User: The target is L-rhamnose mutarotase from Clostridia, and the binder is a nanobody, numbered sequentially.

Target sequence: MEKYTWRAVIKEGMKEEYIRRHDAIWPEMVEVLKEAGVCNYTIWCDGNDLFGYYECEKGLVHALKVQAESEVVARWDISMEPIMTMFQEKPEQVFFLE

Starting nanobody: QVQLVESGGGLVQAGGSLRLSCAASGITLSDFNMGWYRQAPGKERELVAGISAHDDYKYYADSVKGRFTISRDNAKNTVYLQMNSLKPEDTAVYYCAAFRLTPGGERYWGQGTQVTVSS

Computed backbone of the complex, before any changes:
Amino acid sequence: MEKYTWRAVIKEGMKEEYIRRHDAIWPEMVEVLKEAGVCNYTIWCDGNDLFGYYECEKGLVHALKVQAESEVVARWDISMEPIMTMFQEKPEQVFFLE
Amino acid sequence: QVQLVESGGGLVQAGGSLRLSCAASGITLSDFNMGWYRQAPGKERELVAGISAHDDYKYYADSVKGRFTISRDNAKNTVYLQMNSLKPEDTAVYYCAAFRLTPGGERYWGQGTQVTVSS
């Protein structure tokens, strides 16, 4: 199953707000992620550093396309601008054990 | 190559108006969130207005609500910021950005345009 990873940093003073927003994640956002085939989505925080990971039941190309075309994801990204900064560089997988 | 070019900045009296433009090349603006940011000396860059990809949902910071209007002209691949009732505290360099964080973490910045509001 294909995987996707991302990194971000929480802006100063915004960790509690970041957590609160994910605890109250928009139902439409959950629906888009399910349509995208996103599963086993986890986000890890160390200090203010974020690492996200998910798996793609319908393939990575499909997952990225559905999210890129989604108005819900677009609005979510705007809402998160004051909260965090996403890195453009993507982590690479350097180990896998089946 | 993605390029964002801002224009329309300048010197204006308090209470006056300016219209900023951000012309894009190398991307289709309707596929990206677009934002106007400003940075005053010694301060962090802040998002003051945004317009979402795909459906033109608009965001405004509280400090500019009712005074600033963001819009997008897809035929010209250009985003605008209409700034009315300008105040001295609006003085800053204004930057246009295009961003699509999911997927890809894409973000592109313009060079900035100075806005100075005199009292």
């Amino acid at each position: 199953m294909e995987k996707y990873t991302w990194r971000a940093v929480i802006k100063e003073g915004m960790k509690e707000e970041y957590i609160r927003r994910h605890d109250a994640i928009w139902p439409e956002m959950v629906e888009v992620l399910k349509e995208a085939g996103v599963c086993n989505y986890t986000i890890w925080c160390d200090g203010n550093d974020l690492f996200g990971y998910y798996e793609c039941e319908k393939g990575l190309v499909h997952a990225l396309k559905v999210q890129a075309e989604s108005e819900v994801v677009a609005r979510w990204d705007i809402s998160m601008e004051p909260i965090m900064t996403m890195f453009q560089e993507k982590p690479e997988q350097v180990f896998f054990l089946e | 190559q993605v390029q964002l070019v801002e224009s329309g900045g300048g010197l204006v009296q308090a209470g006056g108006s300016l219209r900023l433009s951000c012309a894009a090349s190398g991307i289709t603006l309707s596929d990206f969130n677009m934002g106007w940011y400003r940075q005053a000396p010694g301060k962090e860059r802040e998002l003051v207005a945004g317009i979402s990809a795909h459906d033109d949902y608009k965001y405004y910071a509280d400090s500019v609500k009712g005074r600033f209007t963001i819009s997008r002209d897809n035929a010209k691949n250009t985003v605008y910021l209409q700034m009315n009732s300008l105040k001295p505290e609006d003085t800053a360099v204004y930057y246009c950005a295009a961003f699509r964080l999911t997927p890809g973490g894409e973000r592109y910045w313009g060079q900035g345009t100075q806005v100075t509001v005199s009292s």

Advisor: All structures and changes in binding described here are predictions, not measurements.

User: What do D31R and L101N do to the starting nanobody?

Advisor: Computed binding goes up, and this candidate becomes the working design. Position 31 in CDR1 has no steady target contact before or after. In CDR3, Asn101 lies against the target's Asp77 and Met86 as leucine did, while the binder's Pro103 and Gly105 gain backbone hydrogen bonds to target Tyr4 and Gln88. A polar side chain may help the loop settle, though neither substitution is tested alone.

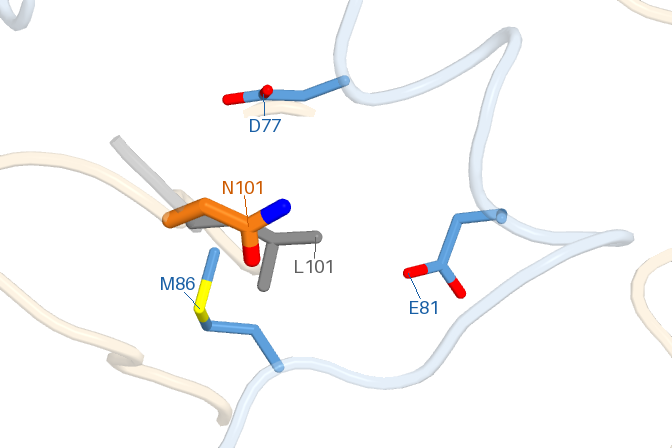
L101N beside target Asp77, Glu81 and Met86, with the old side chain gray, the new one orange and the target's residues blue. In every panel, a dashed line is a polar contact in that particular model; some don't hold up in repeat predictions, and the text doesn't count them.

User: How about I51N with G104A?

Advisor: Predicted affinity is far lower. Both positions, in CDR2 and CDR3, only graze the target before and after. Despite some gains elsewhere, the binder's His54 loses contact with target Glu69, and its Asp55 loses the salt bridge to target Arg75. Replacing a hydrophobic isoleucine or a flexible glycine may disturb the loops indirectly.

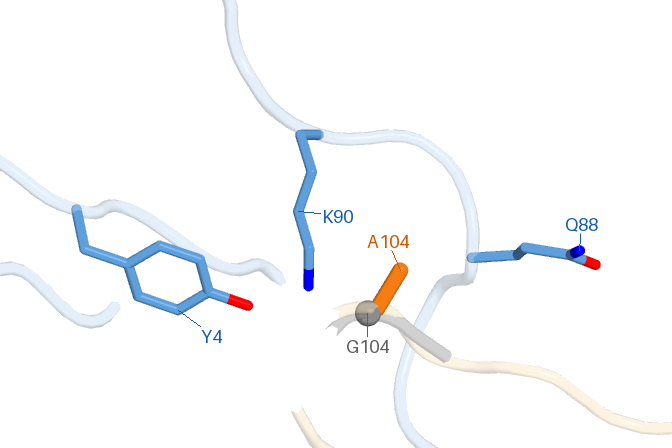
G104A near target Tyr4, Gln88 and Lys90.

User: And N33S plus Y59F?

Advisor: This candidate ranks far worse, with no reliable placement on the target. Asn33 in CDR1 normally hydrogen-bonds to the backbone of target Ala74 and touches Ile78, which Tyr59 in CDR2 also meets. Serine may be too short for that bond, but the loss of the tyrosine hydroxyl could matter too.

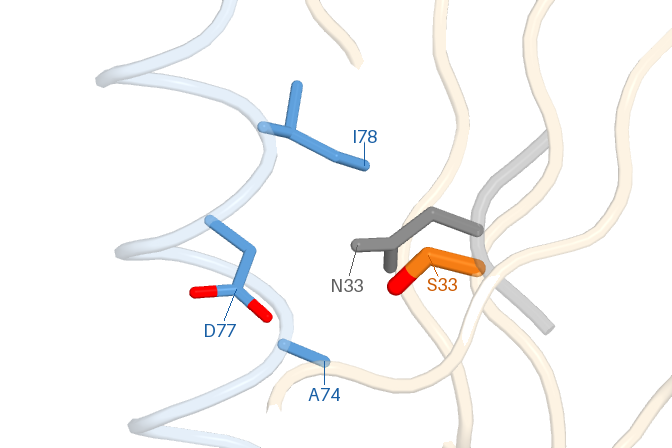
N33S with target Ala74, Asp77 and Ile78.

User: What happens with S52I and T102Q?

Advisor: Computed binding drops sharply, and the complex cannot be modelled with confidence. In the working design, Ser52 in CDR2 sits against target Ala74, and Thr102 in CDR3 against Leu64 and Gln67. Both replacements are larger, so crowding at either site is plausible.

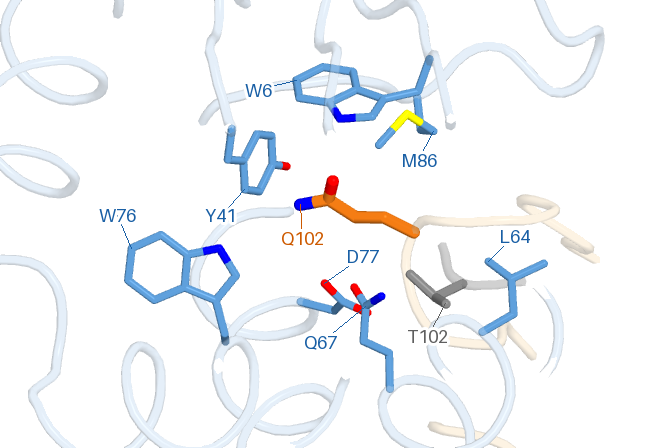
T102Q amid target residues including Leu64, Gln67, Trp76 and Asp77.

User: What about D55E and Y57S, both in CDR2?

Advisor: Predicted affinity falls a long way, and no dependable binding arrangement emerges. The binder's Asp55 forms a salt bridge with target Arg75 while lying near the like-charged Glu71, and its Tyr57 rests against that same arginine. Glutamate keeps the charge but may misplace it, while serine removes the supporting ring.

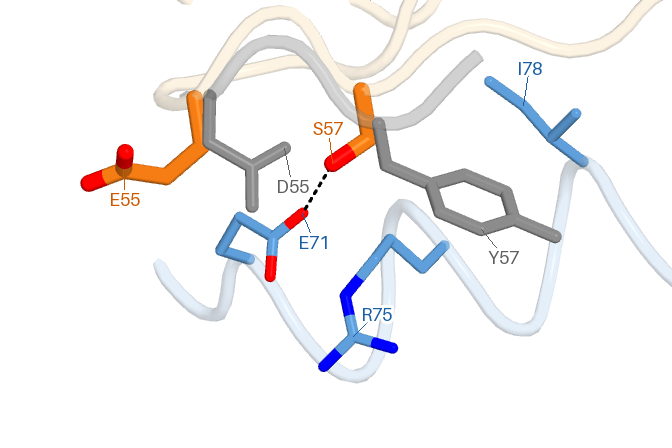
D55E and Y57S with target Glu71, Arg75 and Ile78.

User: How does P103A fare?

Advisor: It ranks better and is carried forward. Pro103 touched target Leu64 and made a backbone hydrogen bond to Tyr4, whereas alanine lies against Gln67 and Ala68. The binder's Thr102 and Gly105 give up contacts, but its Phe99 reaches target Asp77, and its Asn101 now hydrogen-bonds to Glu81 and, through the backbone, to Asp77. Removing proline's rigid ring seems to let CDR3 fit the target's helices better.

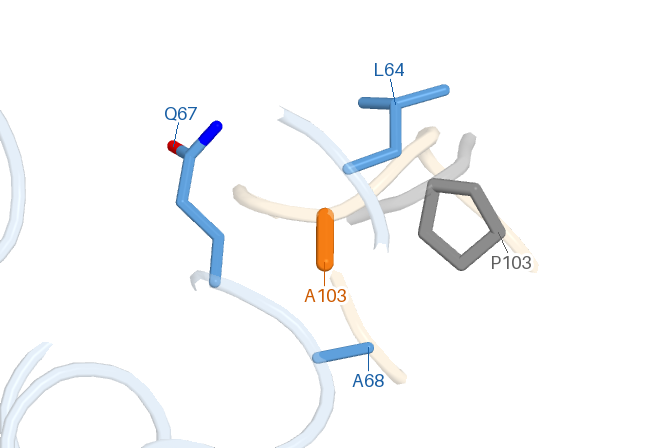
P103A beside target Leu64, Gln67 and Ala68.

User: What comes of S52A with H54Y?

Advisor: Computed binding is about level, so the working design stands. Ala52 meets target Ala74 just as serine did. Tyr54 keeps histidine's hydrogen bond to the backbone of target Ala68 and its contacts with Glu69 and Glu71, and spreads over Ala68 and Ser70. The broader contact brings no evident benefit in this pair.

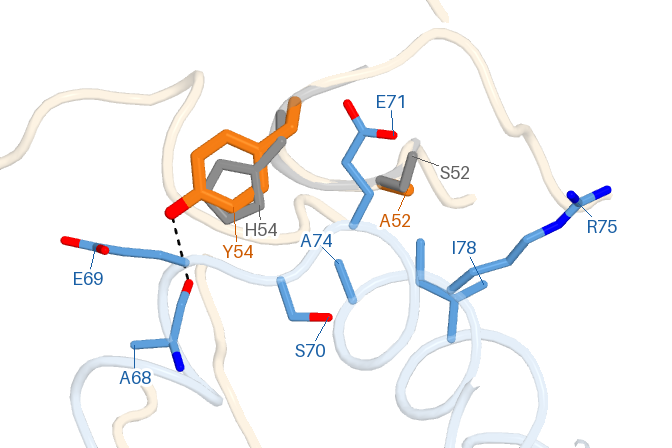
H54Y and S52A along target Ala68, Glu69, Ser70, Glu71 and Ala74.

User: And Y57S by itself?

Advisor: Predicted affinity is lower. Serine still touches target Arg75, but offers far less surface than an aromatic ring, which can lie along an arginine side chain. Over in CDR3, Asn101 also loses its hydrogen bond to target Glu81.

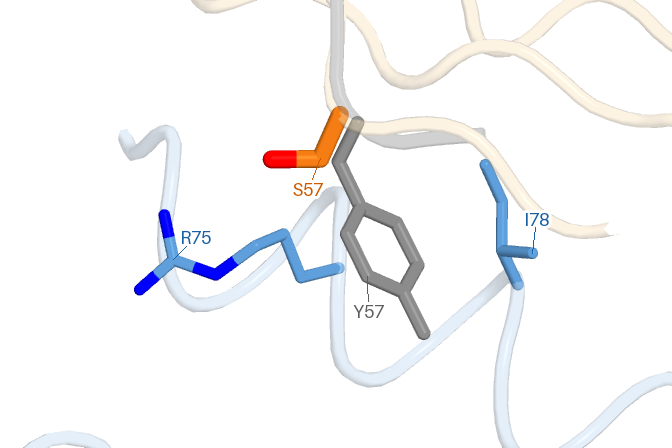
Y57S next to target Arg75 and Ile78.

User: What do L29V and T102S give?

Advisor: Computed binding rises, and both substitutions join the working design. Position 29 in CDR1 makes no lasting target contact with either residue. Ser102 keeps threonine's backbone and side-chain hydrogen bonds to target Asp77 and drops its contact with Val73. The hydroxyl appears sufficient without the methyl, but the contacts don't explain the gain or show which substitution supplies it.

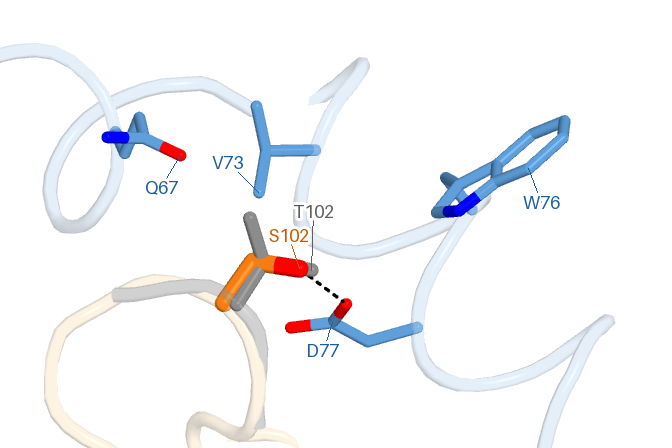
T102S with target Gln67, Val73, Trp76 and Asp77.

User: How does D55E do alongside F99Y?

Advisor: The pair ranks far worse and yields no trustworthy complex. Phe99 in CDR3 normally covers target Asp77, Ile78 and Glu81, where an added hydroxyl may not fit. D55E again lengthens the side chain that pairs with target Arg75, so either could be responsible.

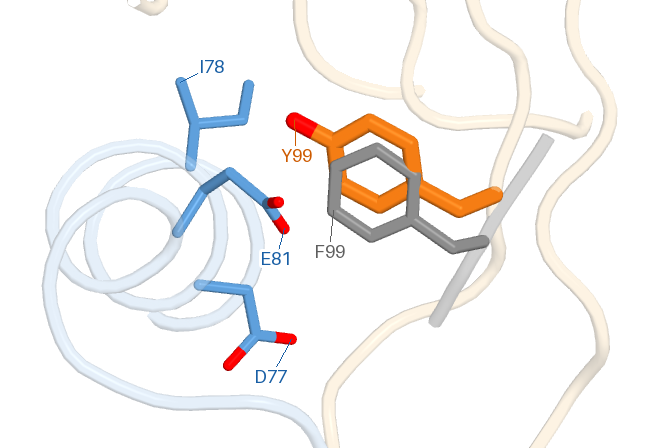
F99Y facing target Asp77, Ile78 and Glu81.

User: What about N33V with S52W?

Advisor: Predicted affinity is much lower, and the nanobody's position becomes uncertain. Valine cannot make Asn33's side-chain hydrogen bond to the backbone of target Ala74. Tryptophan adds great bulk where Ser52 only brushes target Ala74, Arg75 and Ile78, and there may be no room for it.

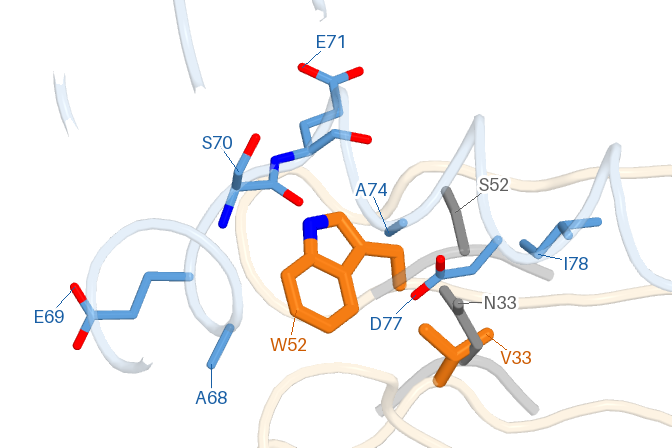
S52W and N33V near target Glu71, Ala74, Asp77 and Ile78.

User: And S52A combined with F99N?

Advisor: Computed binding goes down steeply, with no convincing fit to the target. S52A was tolerated alongside H54Y, so suspicion falls on F99N. It swaps the ring covering target Asp77, Ile78 and Glu81 for a small amide, poorly suited to the hydrophobic isoleucine.

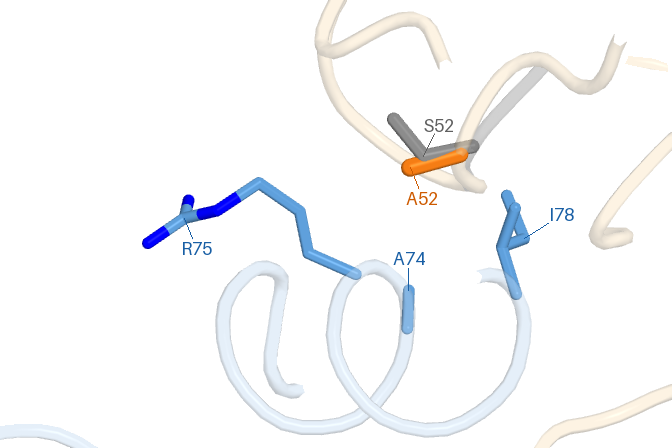
S52A near target Ala74, Arg75 and Ile78.

User: What is the effect of N101F and S102D?

Advisor: This candidate ranks far worse. Phe101 keeps the backbone bond to target Asp77 and touches Gln67 and Met86, but cannot hydrogen-bond to Glu81. Asp102 loses serine's bonds to target Asp77 and merely skims Leu64, plausibly because the like charges repel. The binder's Ala103 also leaves target Gln67.

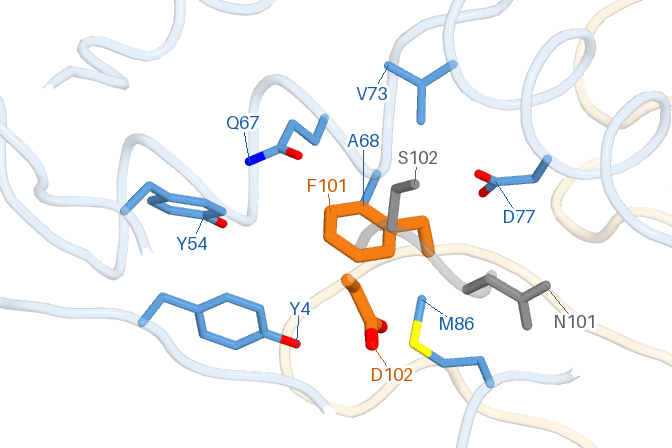
N101F and S102D among target residues including Gln67, Val73, Asp77 and Met86.

User: How about A53L plus F99G?

Advisor: Predicted affinity is far lower, with no credible docked structure. Ala53 in CDR2 lightly touches target Glu71 and Ala74, and leucine may crowd that spot. Glycine at 99 removes the whole ring from target Asp77, Ile78 and Glu81, probably leaving a gap.

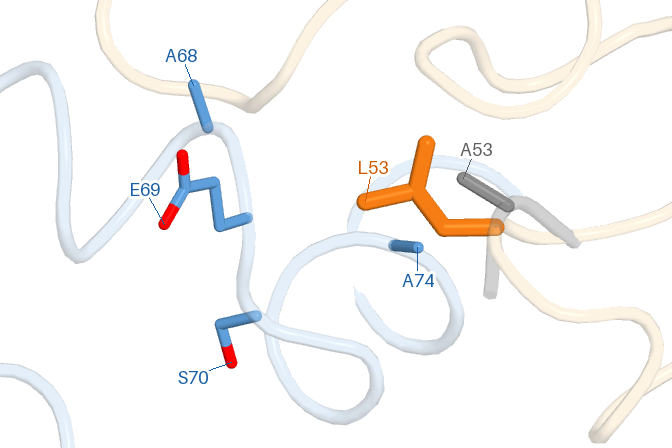
A53L near target Ala68, Glu69, Ser70 and Ala74.

User: What does I51L do?

Advisor: Computed binding is essentially unchanged, and the working design keeps isoleucine. Either residue makes only glancing contact with target Ile78. Unlike the earlier asparagine, leucine preserves the hydrophobic character that may support CDR2.

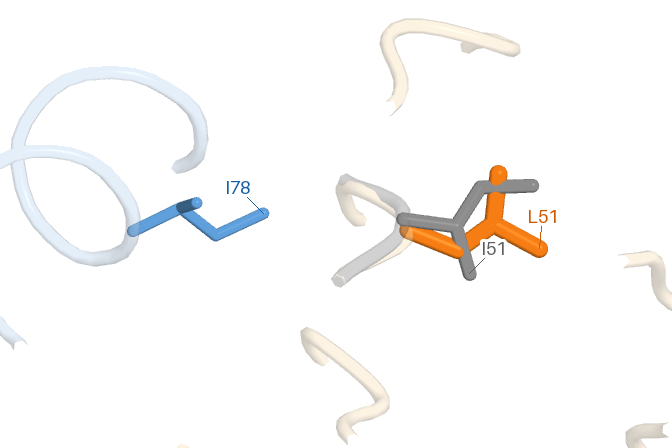
I51L near target Ile78.

User: And G104I with E106H, in CDR3?

Advisor: They rank far worse. Ile104 presses against target Leu64 and Ala68, and His106 hydrogen-bonds to Gln88, where the old residues hardly engaged the target. Neighbouring contacts shift too: the binder's Asn101 trades target Glu81 and Met86 for Val73, and its Phe99 leaves Asp77. The new contacts seem to cost the loop its central grip.

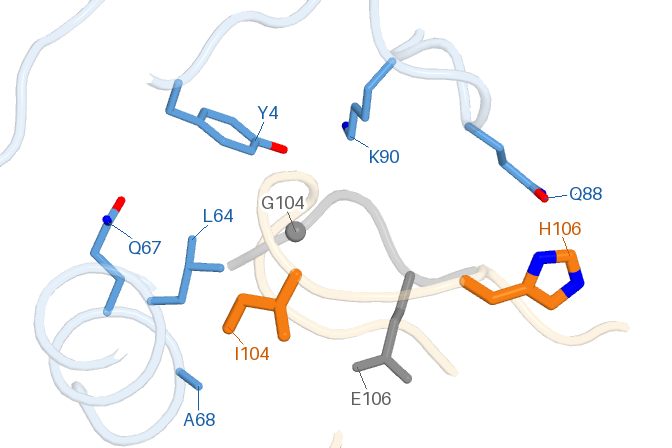
G104I and E106H with target Tyr4, Leu64, Ala68, Gln88 and Lys90.

User: What happens with Y57T and S102G?

Advisor: Computed binding goes down. Thr57 still meets target Arg75, though without a ring, and Gly102 keeps the backbone bond to Asp77 but has no hydroxyl to offer it. The binder's Phe99, Arg100 and Asn101 also lose links to target Asp77, Ala68 and Glu81, respectively. Both substitutions may contribute.

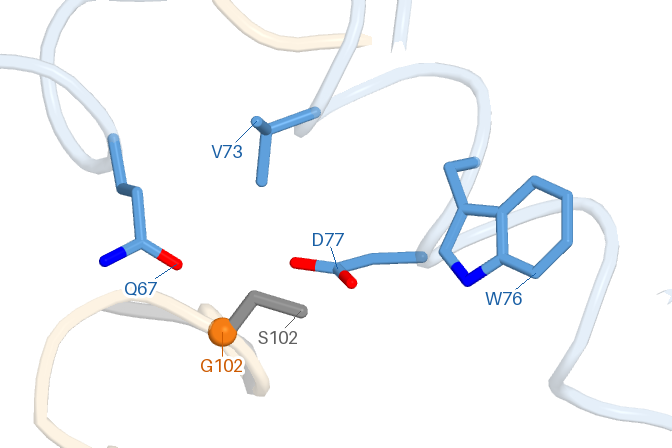
S102G with target Gln67, Val73, Trp76 and Asp77.

User: How does G105N fare?

Advisor: Predicted affinity stays about the same, so it is not kept. Gly105 only skirted target Tyr4, Gln88 and Lys90, while asparagine rests on Met86 and hydrogen-bonds to the backbone of Phe87. The binder's Arg107 loses its packing against target Gln88, which may offset the gain.

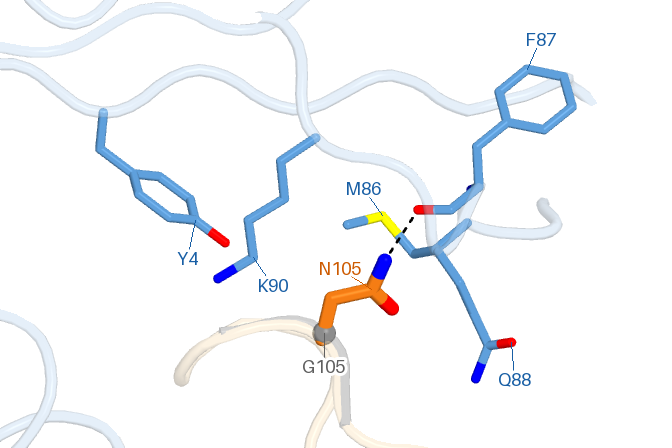
G105N beside target Met86, Phe87 and Gln88.

User: Which design is best overall?

Advisor: The one carrying L29V, D31R, L101N, T102S and P103A. It ranks far better than the start, and its interface is predicted with confidence.

Final nanobody: QVQLVESGGGLVQAGGSLRLSCAASGITVSRFNMGWYRQAPGKERELVAGISAHDDYKYYADSVKGRFTISRDNAKNTVYLQMNSLKPEDTAVYYCAAFRNSAGGERYWGQGTQVTVSS

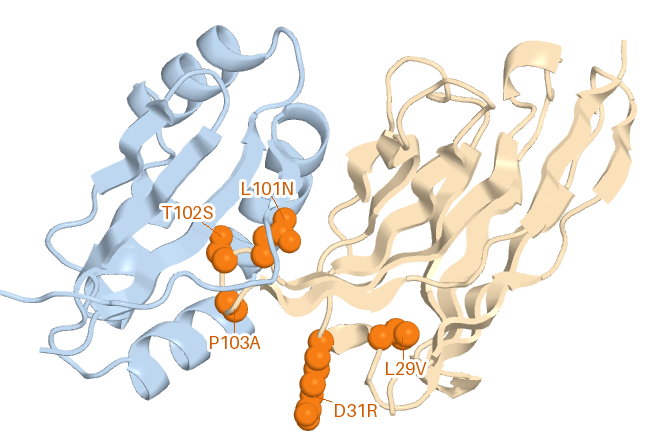
The whole final complex, with the target pale blue, the binder pale orange and side chains that differ from the start as orange spheres.

User: What does this target want from a binder?

Advisor: The predictions favor a close fit along the target's largely helical stretch from Gln67 to Pro82. In CDR3, that means phenylalanine at 99 over target Ile78, a polar asparagine at 101 bonding to Asp77 and Glu81, a small hydroxyl at 102 for Asp77, and alanine rather than proline at 103. The binder's Tyr37 and Arg107, never varied, also engage target Glu81.

In the other loops, they favor Asn33 for the backbone of target Ala74, Asp55 and an aromatic ring at 57 for Arg75, and Tyr59 against Ile78 and Pro82. Histidine or tyrosine serves at 54, and isoleucine or leucine at 51.

The changes to avoid appear to be bulk at binder positions 52 and 53, replacing Gly104, shrinking 57 or 99, and placing negative charge beside target Asp77. Most of these were tried only in pairs, so individual blame is uncertain. Extra contacts are not enough when they displace those around target Arg75, Asp77 and Glu81.